# Shaping a minibinder against lwe1035

The target was the UPF0223 protein lwe1035 from Listeria welshimeri serovar 6b. Its binding site combined an N-terminal loop with a helical face bearing both hydrophobic and charged side chains.

Target sequence: MEYSYPLNPDWTTEEMTIVVQFLEAIERAYEKGIDTVELKDKYKEFKQVVPAKGEEKRIGIDFEKASGYSAYKVMQLVKNATTSKIKMQP

Starting 94-residue minibinder: NNSGGGPLSPSEIQEVLEEVRRAVMAIVSRYLEGEEAREIRRVIWLKLLQAFGEVVEEAKRNPMSYDEFYRRLAERLASLKPMQEVFEILRRKQ

This is the structural model for those sequences.
């Protein structure tokens, strides 16, 4: 089933793009895996758009409801990662 | 709904974005599956946001109806070079 990304209509197009690129990175972490540095960079950019922890959590919850992918679990793995690639278990 | 000729609300504009997305992604899903479809959907999302930003700026200068915004967004998306490449791929599947 195809799903939508949880976007805030008050974001600029550039901000929406940054958020979508981060959520796409979460998808890749579950699917084929993603480079650890690339994922960290996407998250850093995402945090510039969504600095508030509450909004970040809400976006992550809405995205997990739609996709089944947990941004929270991915970022927990990244924080402890010593490997060059992040690949989530089902 | 923009019945009085004033600007579309942020929620109306986002609903148009979702309608165009659903229409294009339905076409992709008809012809492609698996990893190829996922990669094309990601390209489509990025190009849709590019087209969306351009039409949003047009709407600020020239207020337009919901249906006109939809039409302009769909036309702008279809005009982007990566989208022409996507349509070529879909044509091969026929």
């Amino acid at each position: 089933m195809e799903y939508s990304y949880p976007l805030n209509p008050d974001w600029t197009t550039e901000e929406m793009t940054i958020v979508v690129q981060f959520l796409e990175a979460i998808e890749r972490a579950y699917e084929k895996g993603i480079d650890t540095v690339e994922l960290k960079d996407k998250y850093k950019e995402f945090k510039q758009v969504v600095p508030a922890k509450g909004e970040e959590k809400r976006i992550g919850i809405d995205f997990e409801k739609a996709s089944g992918y947990s941004a929270y679990k991915v970022m927990q793995l990244v924080k402890n990662a010593t490997t060059s690639k992040i690949k989530m278990q089902p | 709904n923009n019945s009085g000729g004033g600007p579309l609300s942020p929620s109306e504009i986002q609903e148009v974005l979702e309608e165009v997305r659903r229409a294009v992604m339905a076409i992709v899903s008809r012809y492609l599956e698996g990893e190829e479809a996922r990669e094309i959907r990601r390209v489509i999302w990025l190009k849709l946001l590019q087209a969306f930003g351009e039409v949003v700026e047009e709407a600020k200068r020239n207020p337009m109806s919901y249906d006109e915004f939809y039409r302009r967004l769909a036309e702008r998306l279809a005009s982007l070079k990566p989208m022409q490449e996507v349509f070529e791929i879909l044509r091969r599947k026929q």

All structures and binding outcomes here were computed, not measured. Each variant was built from and compared with the current lead, initially the starting design.

## 1. R21L, M25S, E35N

Binder Arg21 formed a salt bridge with target Glu2 and a hydrogen bond with Ser4, while binder Met25 and Glu35 touched target Glu2 and Lys32, respectively. Carrying these mutations, the binder formed a far weaker predicted interaction than the current lead. No reliable pose emerged, perhaps because leucine could not replace arginine's polar contacts.

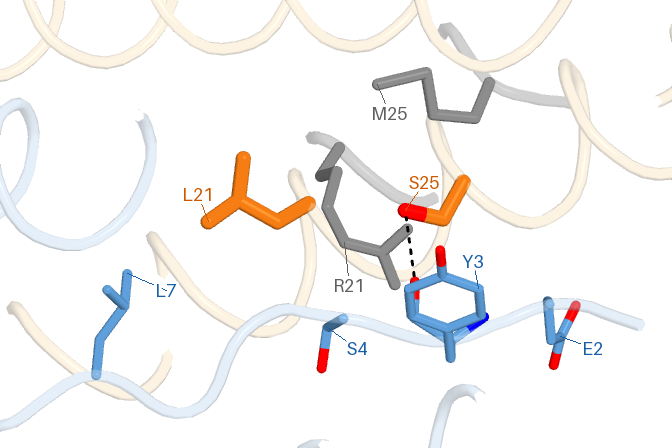
R21L and M25S near target Glu2 and Ser4, with old side chains gray, new ones orange and target residues blue. Only one of the repeated predictions is pictured each time, with dashes for its possible hydrogen bonds; the discussion ignores those that don't recur across predictions.

## 2. E18D, E35D, L49F

Binder Glu18 hydrogen-bonded to target Ser4, Glu35 touched target Lys32, and Leu49 lay against target Met16 and Thr17. These mutations pushed predicted binding sharply downward. The complex could not be modelled confidently; the shorter aspartates may have lacked reach, or phenylalanine room.

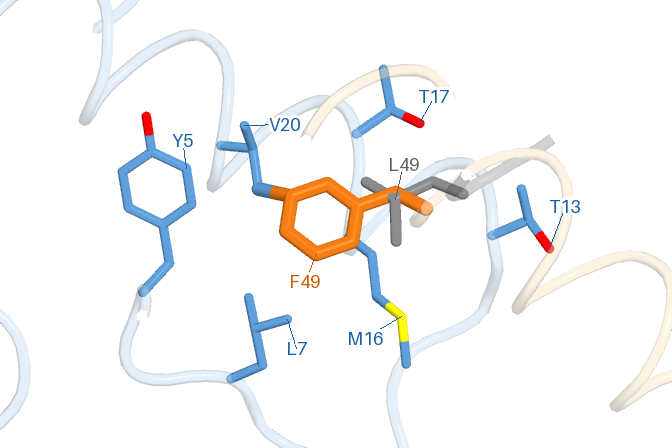
L49F beside target Met16, Thr17 and Val20.

## 3. Q14D, M25R, R41S

Binder Gln14 hydrogen-bonded to the target's Leu7 backbone and touched its Pro9. Binder Met25 met target Glu2, while Arg41 had no steady partner. In the predictions, this variant came out far behind the current lead. Its placement was uncertain, though a charged aspartate may have suited the nonpolar patch poorly.

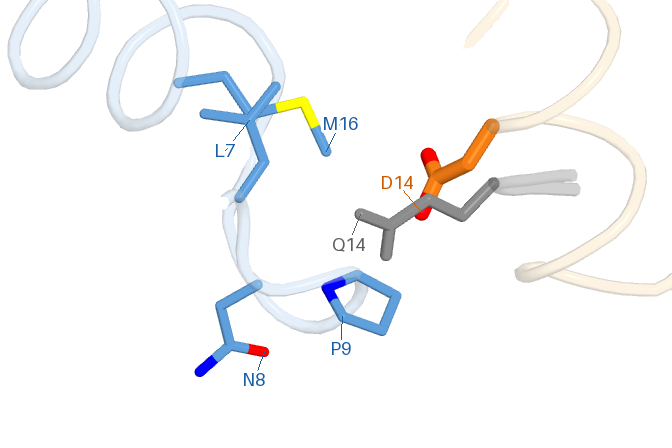
Q14D near target Leu7, Pro9 and Met16.

## 4. E18N, R21F, L46Q

Binder Glu18 and Arg21 both hydrogen-bonded to target Ser4, Arg21 also paired with target Glu2, and Leu46 grazed target Thr17 and Gln21. The variant's predicted affinity sank below the current lead's. Without a dependable pose, disruption of the polar contacts to the loop was only a plausible explanation.

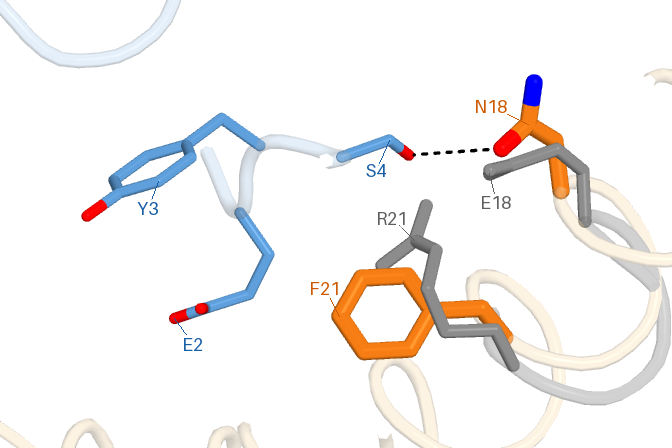
R21F and E18N beside target Glu2, Tyr3 and Ser4.

## 5. E35Q, R42N, L49Y

On binder helix 2, Glu35 touched target Lys32, Arg42 formed salt bridges with target Glu27 and Glu31, and Leu49 met target Met16 and Thr17. The mutated sequence was predicted to bind far more loosely. No convincing arrangement emerged; short, neutral asparagine probably served the acidic patch poorly.

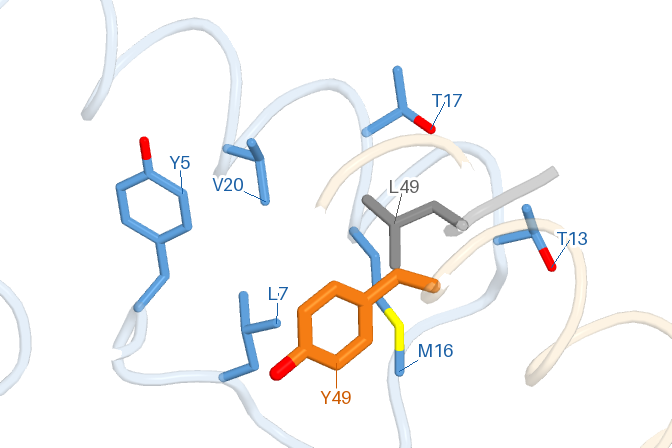
L49Y near target Met16, Thr17 and Val20.

## 6. S11E, Q14L, W45L

Binder Ser11 lacked a steady contact, Gln14 engaged target Pro9 and the Leu7 backbone, and Trp45 rested against target Tyr5 and Leu7. By the model's reckoning, this variant was a far stronger binder, and it became the current lead.

Binder Glu11 now touched target Pro9, Leu14 nestled against target Leu7, Pro9 and Met16, and Leu45 met target Tyr5 and Val20. Binder Arg38 also gained packing and a hydrogen bond with target Tyr3. Better hydrophobic fit plausibly outweighed the lost backbone hydrogen bond, although no single mutation could be credited.

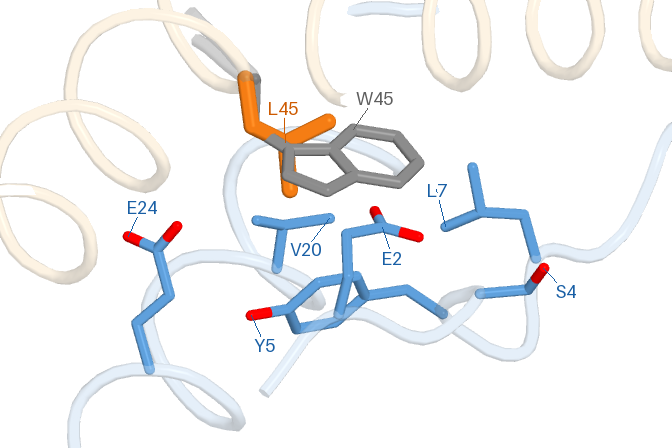
W45L among target Tyr5, Leu7 and Val20.

## 7. R38Y, R42K, G53N

Binder Arg38 and Arg42 both paired with target Glu27 and Glu31, and Arg38 also hydrogen-bonded to target Tyr3 and the Met1 backbone. Binder Gly53 skimmed target Thr13. With these mutations, the modelled interaction was far weaker than the current lead's. The pose was unresolved, but tyrosine and lysine both lack arginine's guanidinium group, which can engage several partners at once.

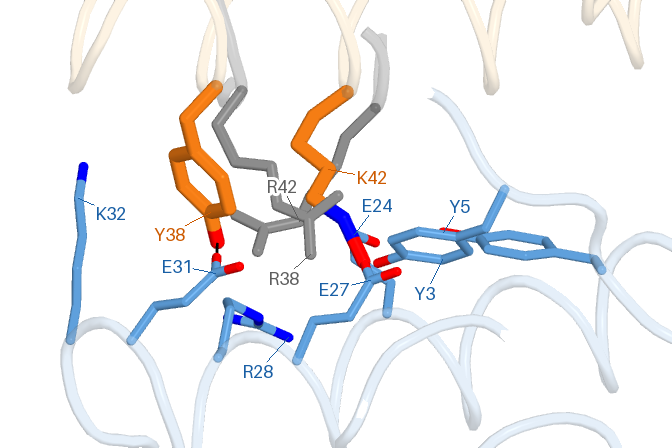
R38Y and R42K near target Tyr3, Glu27 and Glu31.

## 8. N2S, E11S, L45W

Binder Asn2, in a loop, had no regular partner; Glu11 touched target Pro9, and Leu45 met target Tyr5 and Val20. These mutations moved predicted binding downward.

Binder Ser11 only brushed target Pro9, and Trp45 traded target Val20 for Leu7. Since Leu14 remained, the two reversions suggested that Glu11, Leu45 or both had contributed to the earlier gain.

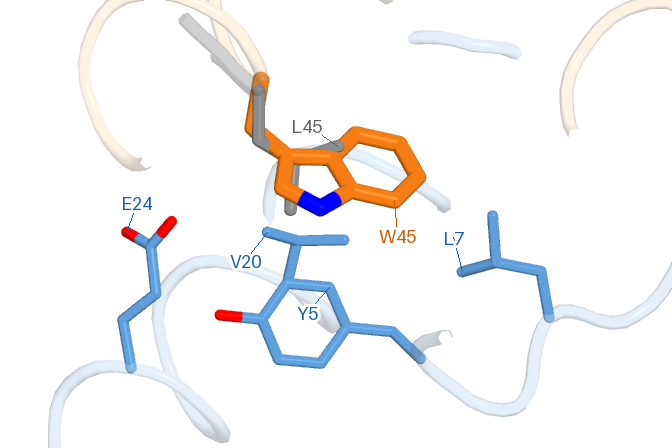
L45W beside target Tyr5, Leu7 and Val20.

## 9. E35R, R41M, L45N, L46I

Binder Glu35 paired with target Lys32, Arg41 grazed target Met1 and Glu2, Leu45 met target Tyr5 and Val20, and Leu46 touched target Gln21. The variant was predicted to come out about level with the current lead and was not kept.

Binder Asn45 hydrogen-bonded to target Tyr5 and Glu24, Ile46 still touched target Gln21, and Glu39 took over the salt bridge to target Lys32. These polar contacts may have offset the losses, including binder Arg21's bridge to target Glu2.

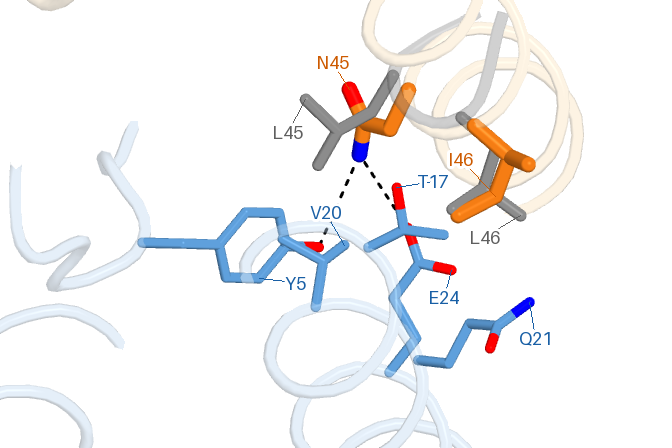
L46I and L45N near target Tyr5, Gln21 and Glu24.

## 10. R21K, M25K, R38F, L45F

Binder Arg21 engaged target Glu2, Tyr3 and Ser4, with Met25 also against that glutamate. Binder Arg38 linked the target's loop and acidic patch, while Leu45 met target Tyr5 and Val20. The resulting sequence bound far more loosely in the prediction. No trustworthy pose remained, possibly because both arginine networks were disrupted.

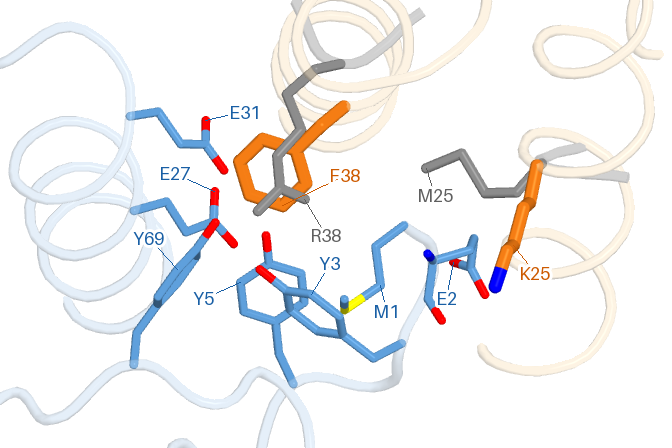
R38F and M25K near target Glu2, Tyr3, Glu27 and Glu31, with the variant laid onto the earlier design's pose.

## 11. E11Q, R21H, R42K, L46Q

Binder Glu11 touched target Pro9, Arg21 held the target's loop, Arg42 bridged to target Glu27 and Glu31, and Leu46 met target Gln21. The model judged this variant a far weaker binder than the current lead. Its geometry was uncertain, but shorter, mostly neutral histidine was probably a poor substitute for Arg21.

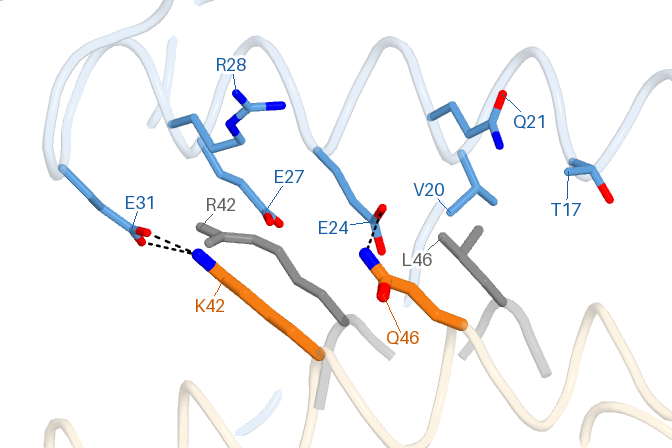
R42K and L46Q near target Gln21, Glu27 and Glu31.

## 12. L17F, R38M, R42S

Binder Leu17 scarcely reached target Leu7, while Arg38 and Arg42 paired with target Glu27 and Glu31. Carrying these mutations, the binder made a weaker predicted interaction than the current lead.

Binder Phe17 contacted target Leu7 and Met16, Met38 touched target Arg28 and Glu31, and Ser42 hydrogen-bonded to target Glu24. Lost salt bridges, including binder Arg21's to target Glu2, probably outweighed these gains.

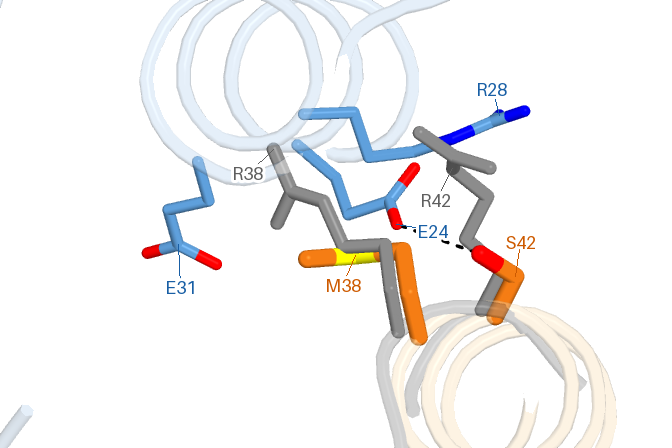
R38M and R42S near target Glu24, Arg28 and Glu31, with the old binder laid onto the new pose.

## 13. S3A, L17F, L46F, P82E

Binder Ser3 and Pro82 made no lasting contacts, Leu17 grazed target Leu7, and Leu46 touched target Gln21. These mutations pushed predicted binding upward, and all four were carried into the current lead.

Binder Phe17 settled against target Leu7, and Phe46 spread across target Val20, Gln21 and Glu24. Binder Arg42 gained a bridge to target Glu24 and Val56 reached target Thr13, although Leu49 left target Met16 and Thr17. The larger rings plausibly filled space the leucines had left open.

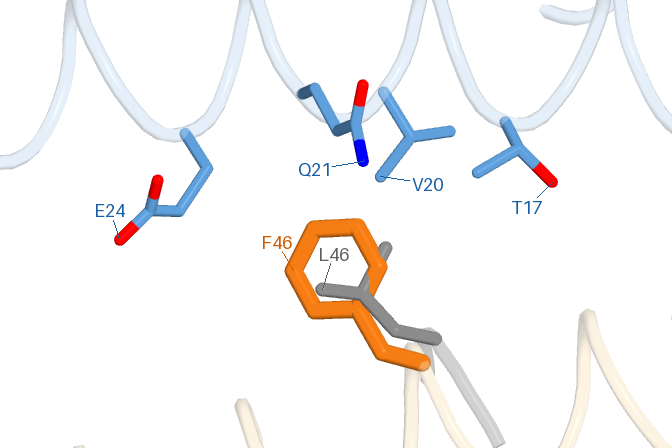
L46F beside target Val20, Gln21 and Glu24.

## 14. R22E, E35Q, R38G, L45A

Binder Arg22 had no steady partner, Glu35 paired with target Lys32, Arg38 engaged target Tyr3, Glu27 and Glu31, and Leu45 met target Tyr5 and Val20. Computed affinity fell far below the current lead's. The binder could not be placed reliably; glycine and alanine probably removed too much side chain, and glycine can also destabilize helices.

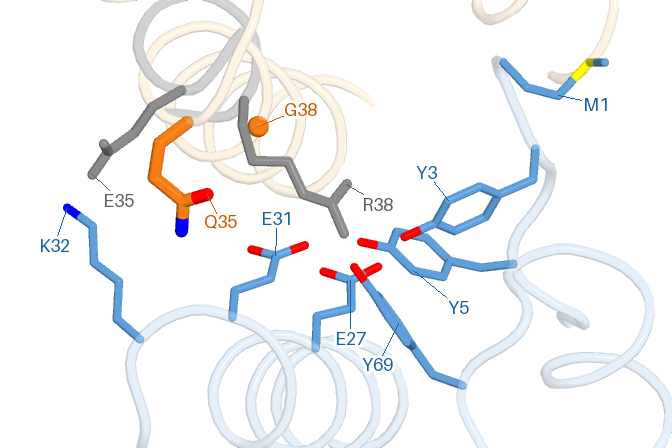
R38G and E35Q near target Tyr3, Glu27, Glu31 and Lys32.

## 15. R22V, E35D, L45Y, F46Y

Binder Arg22 lacked stable contacts, Glu35 paired with target Lys32, Leu45 met target Tyr5 and Val20, and Phe46 covered target Val20, Gln21 and Glu24. This variant was expected to come out behind the current lead.

The replacements kept those partners, and binder Tyr46 added a hydrogen bond to target Glu24, so local contacts did not explain the decline. Binder Arg21's lost bonds to target Glu2 and Tyr3 may have mattered.

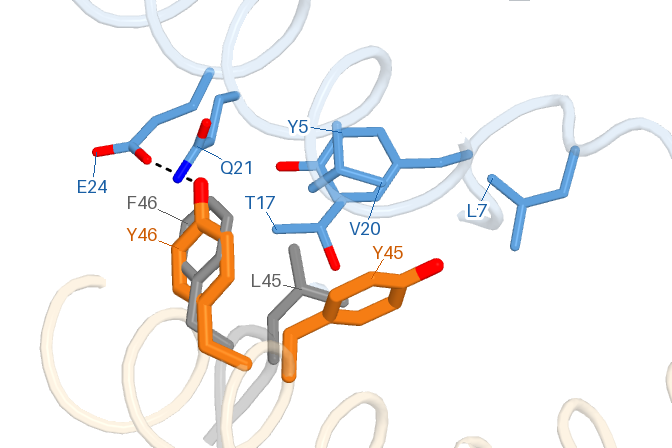
F46Y and L45Y near target Tyr5, Val20 and Glu24.

## 16. R21Q, R22T, M25N, F46T

Binder Arg21 and Met25 contacted the target's loop, Arg22 had no consistent partner, and Phe46 covered target Val20, Gln21 and Glu24. The sequence containing these mutations was predicted to bind far more loosely. No clear pose emerged, perhaps because helix 1 lost positive charge while helix 2 lost packing surface.

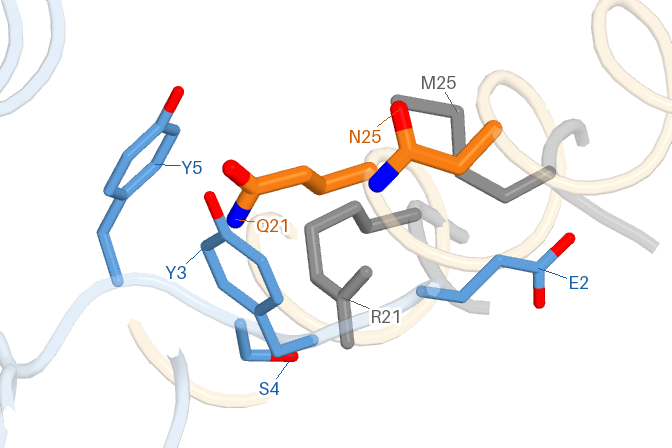
R21Q and M25N beside target Glu2, Tyr3 and Ser4.

## 17. S29Q, I40A, F46L

Of these binder positions, only Phe46 steadily contacted the target, at its Val20, Gln21 and Glu24. By the model's reckoning, the variant was a weaker binder than the current lead.

Binder Leu46 merely skimmed that surface, Gln29 grazed target Glu2, and Arg38 lost target Tyr3 and Glu27. This supported a role for the phenyl ring, though the accompanying mutations could have contributed.

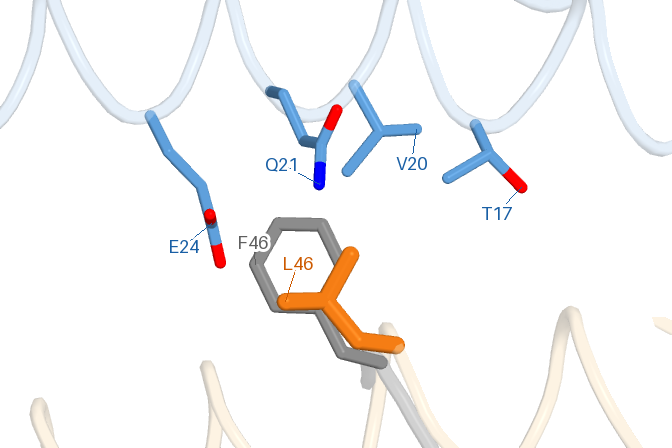
F46L beside target Val20, Gln21 and Glu24.

## 18. R21S, L45I, F46R, V56I

Binder Arg21 held the target's loop, Leu45 and Phe46 together covered target Tyr5, Val20, Gln21 and Glu24, and Val56 touched target Thr13. With these mutations, the predicted interaction was far weaker than the current lead's.

Binder Ser21 had no steady partner, Ile45 and Arg46 both lost target Val20, and Ile56 only brushed target Thr13. A new salt bridge from binder Arg46 to target Glu24 apparently could not compensate.

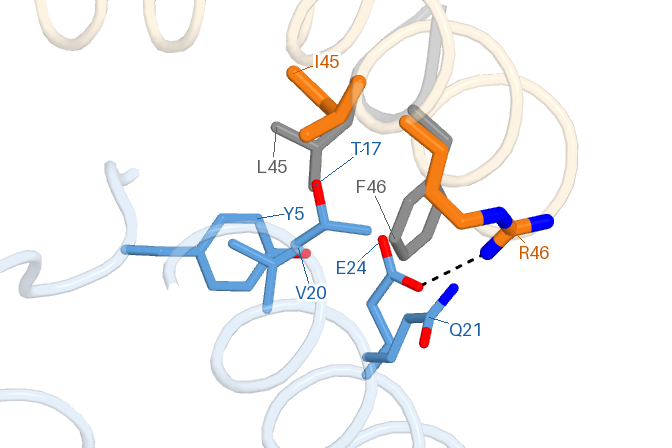
F46R and L45I near target Tyr5, Val20 and Glu24.

## What this target wants from a binder

The best design was variant 13, predicted to bind far better than the start. It carried S3A, S11E, Q14L, L17F, W45L, L46F and P82E.

Final sequence: NNAGGGPLSPEEILEVFEEVRRAVMAIVSRYLEGEEAREIRRVILFKLLQAFGEVVEEAKRNPMSYDEFYRRLAERLASLKEMQEVFEILRRKQ

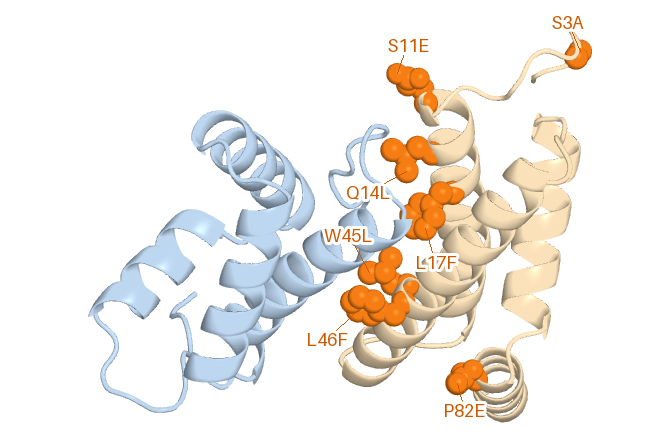
The final complex, with the target pale blue, the binder pale orange and side chains that differ from the start as orange spheres.

The predictions favored arginine at binder position 21, facing target Glu2, Tyr3 and Ser4, and at 38 and 42, facing the target's acidic patch around Glu27 and Glu31. Every variant that replaced one of these fared worse, even with lysine, although other mutations always came along.

They also favored well-fitted hydrophobic side chains: binder Leu14 and Phe17 around target Leu7, Leu45 against target Tyr5 and Val20, and Phe46 across target Val20, Gln21 and Glu24. Position 45 tolerated asparagine in one combination. Supporting contacts came from binder Glu11, Glu18 and Met25 along the target's loop, and from binder Glu35, Leu49, Phe52 and Val56 along its helical face.

With the caveat that no mutation was tried alone, the predictions argued against removing those three arginines, placing aromatics at binder positions 45 or 49, or exchanging Phe46 for a smaller or more polar side chain.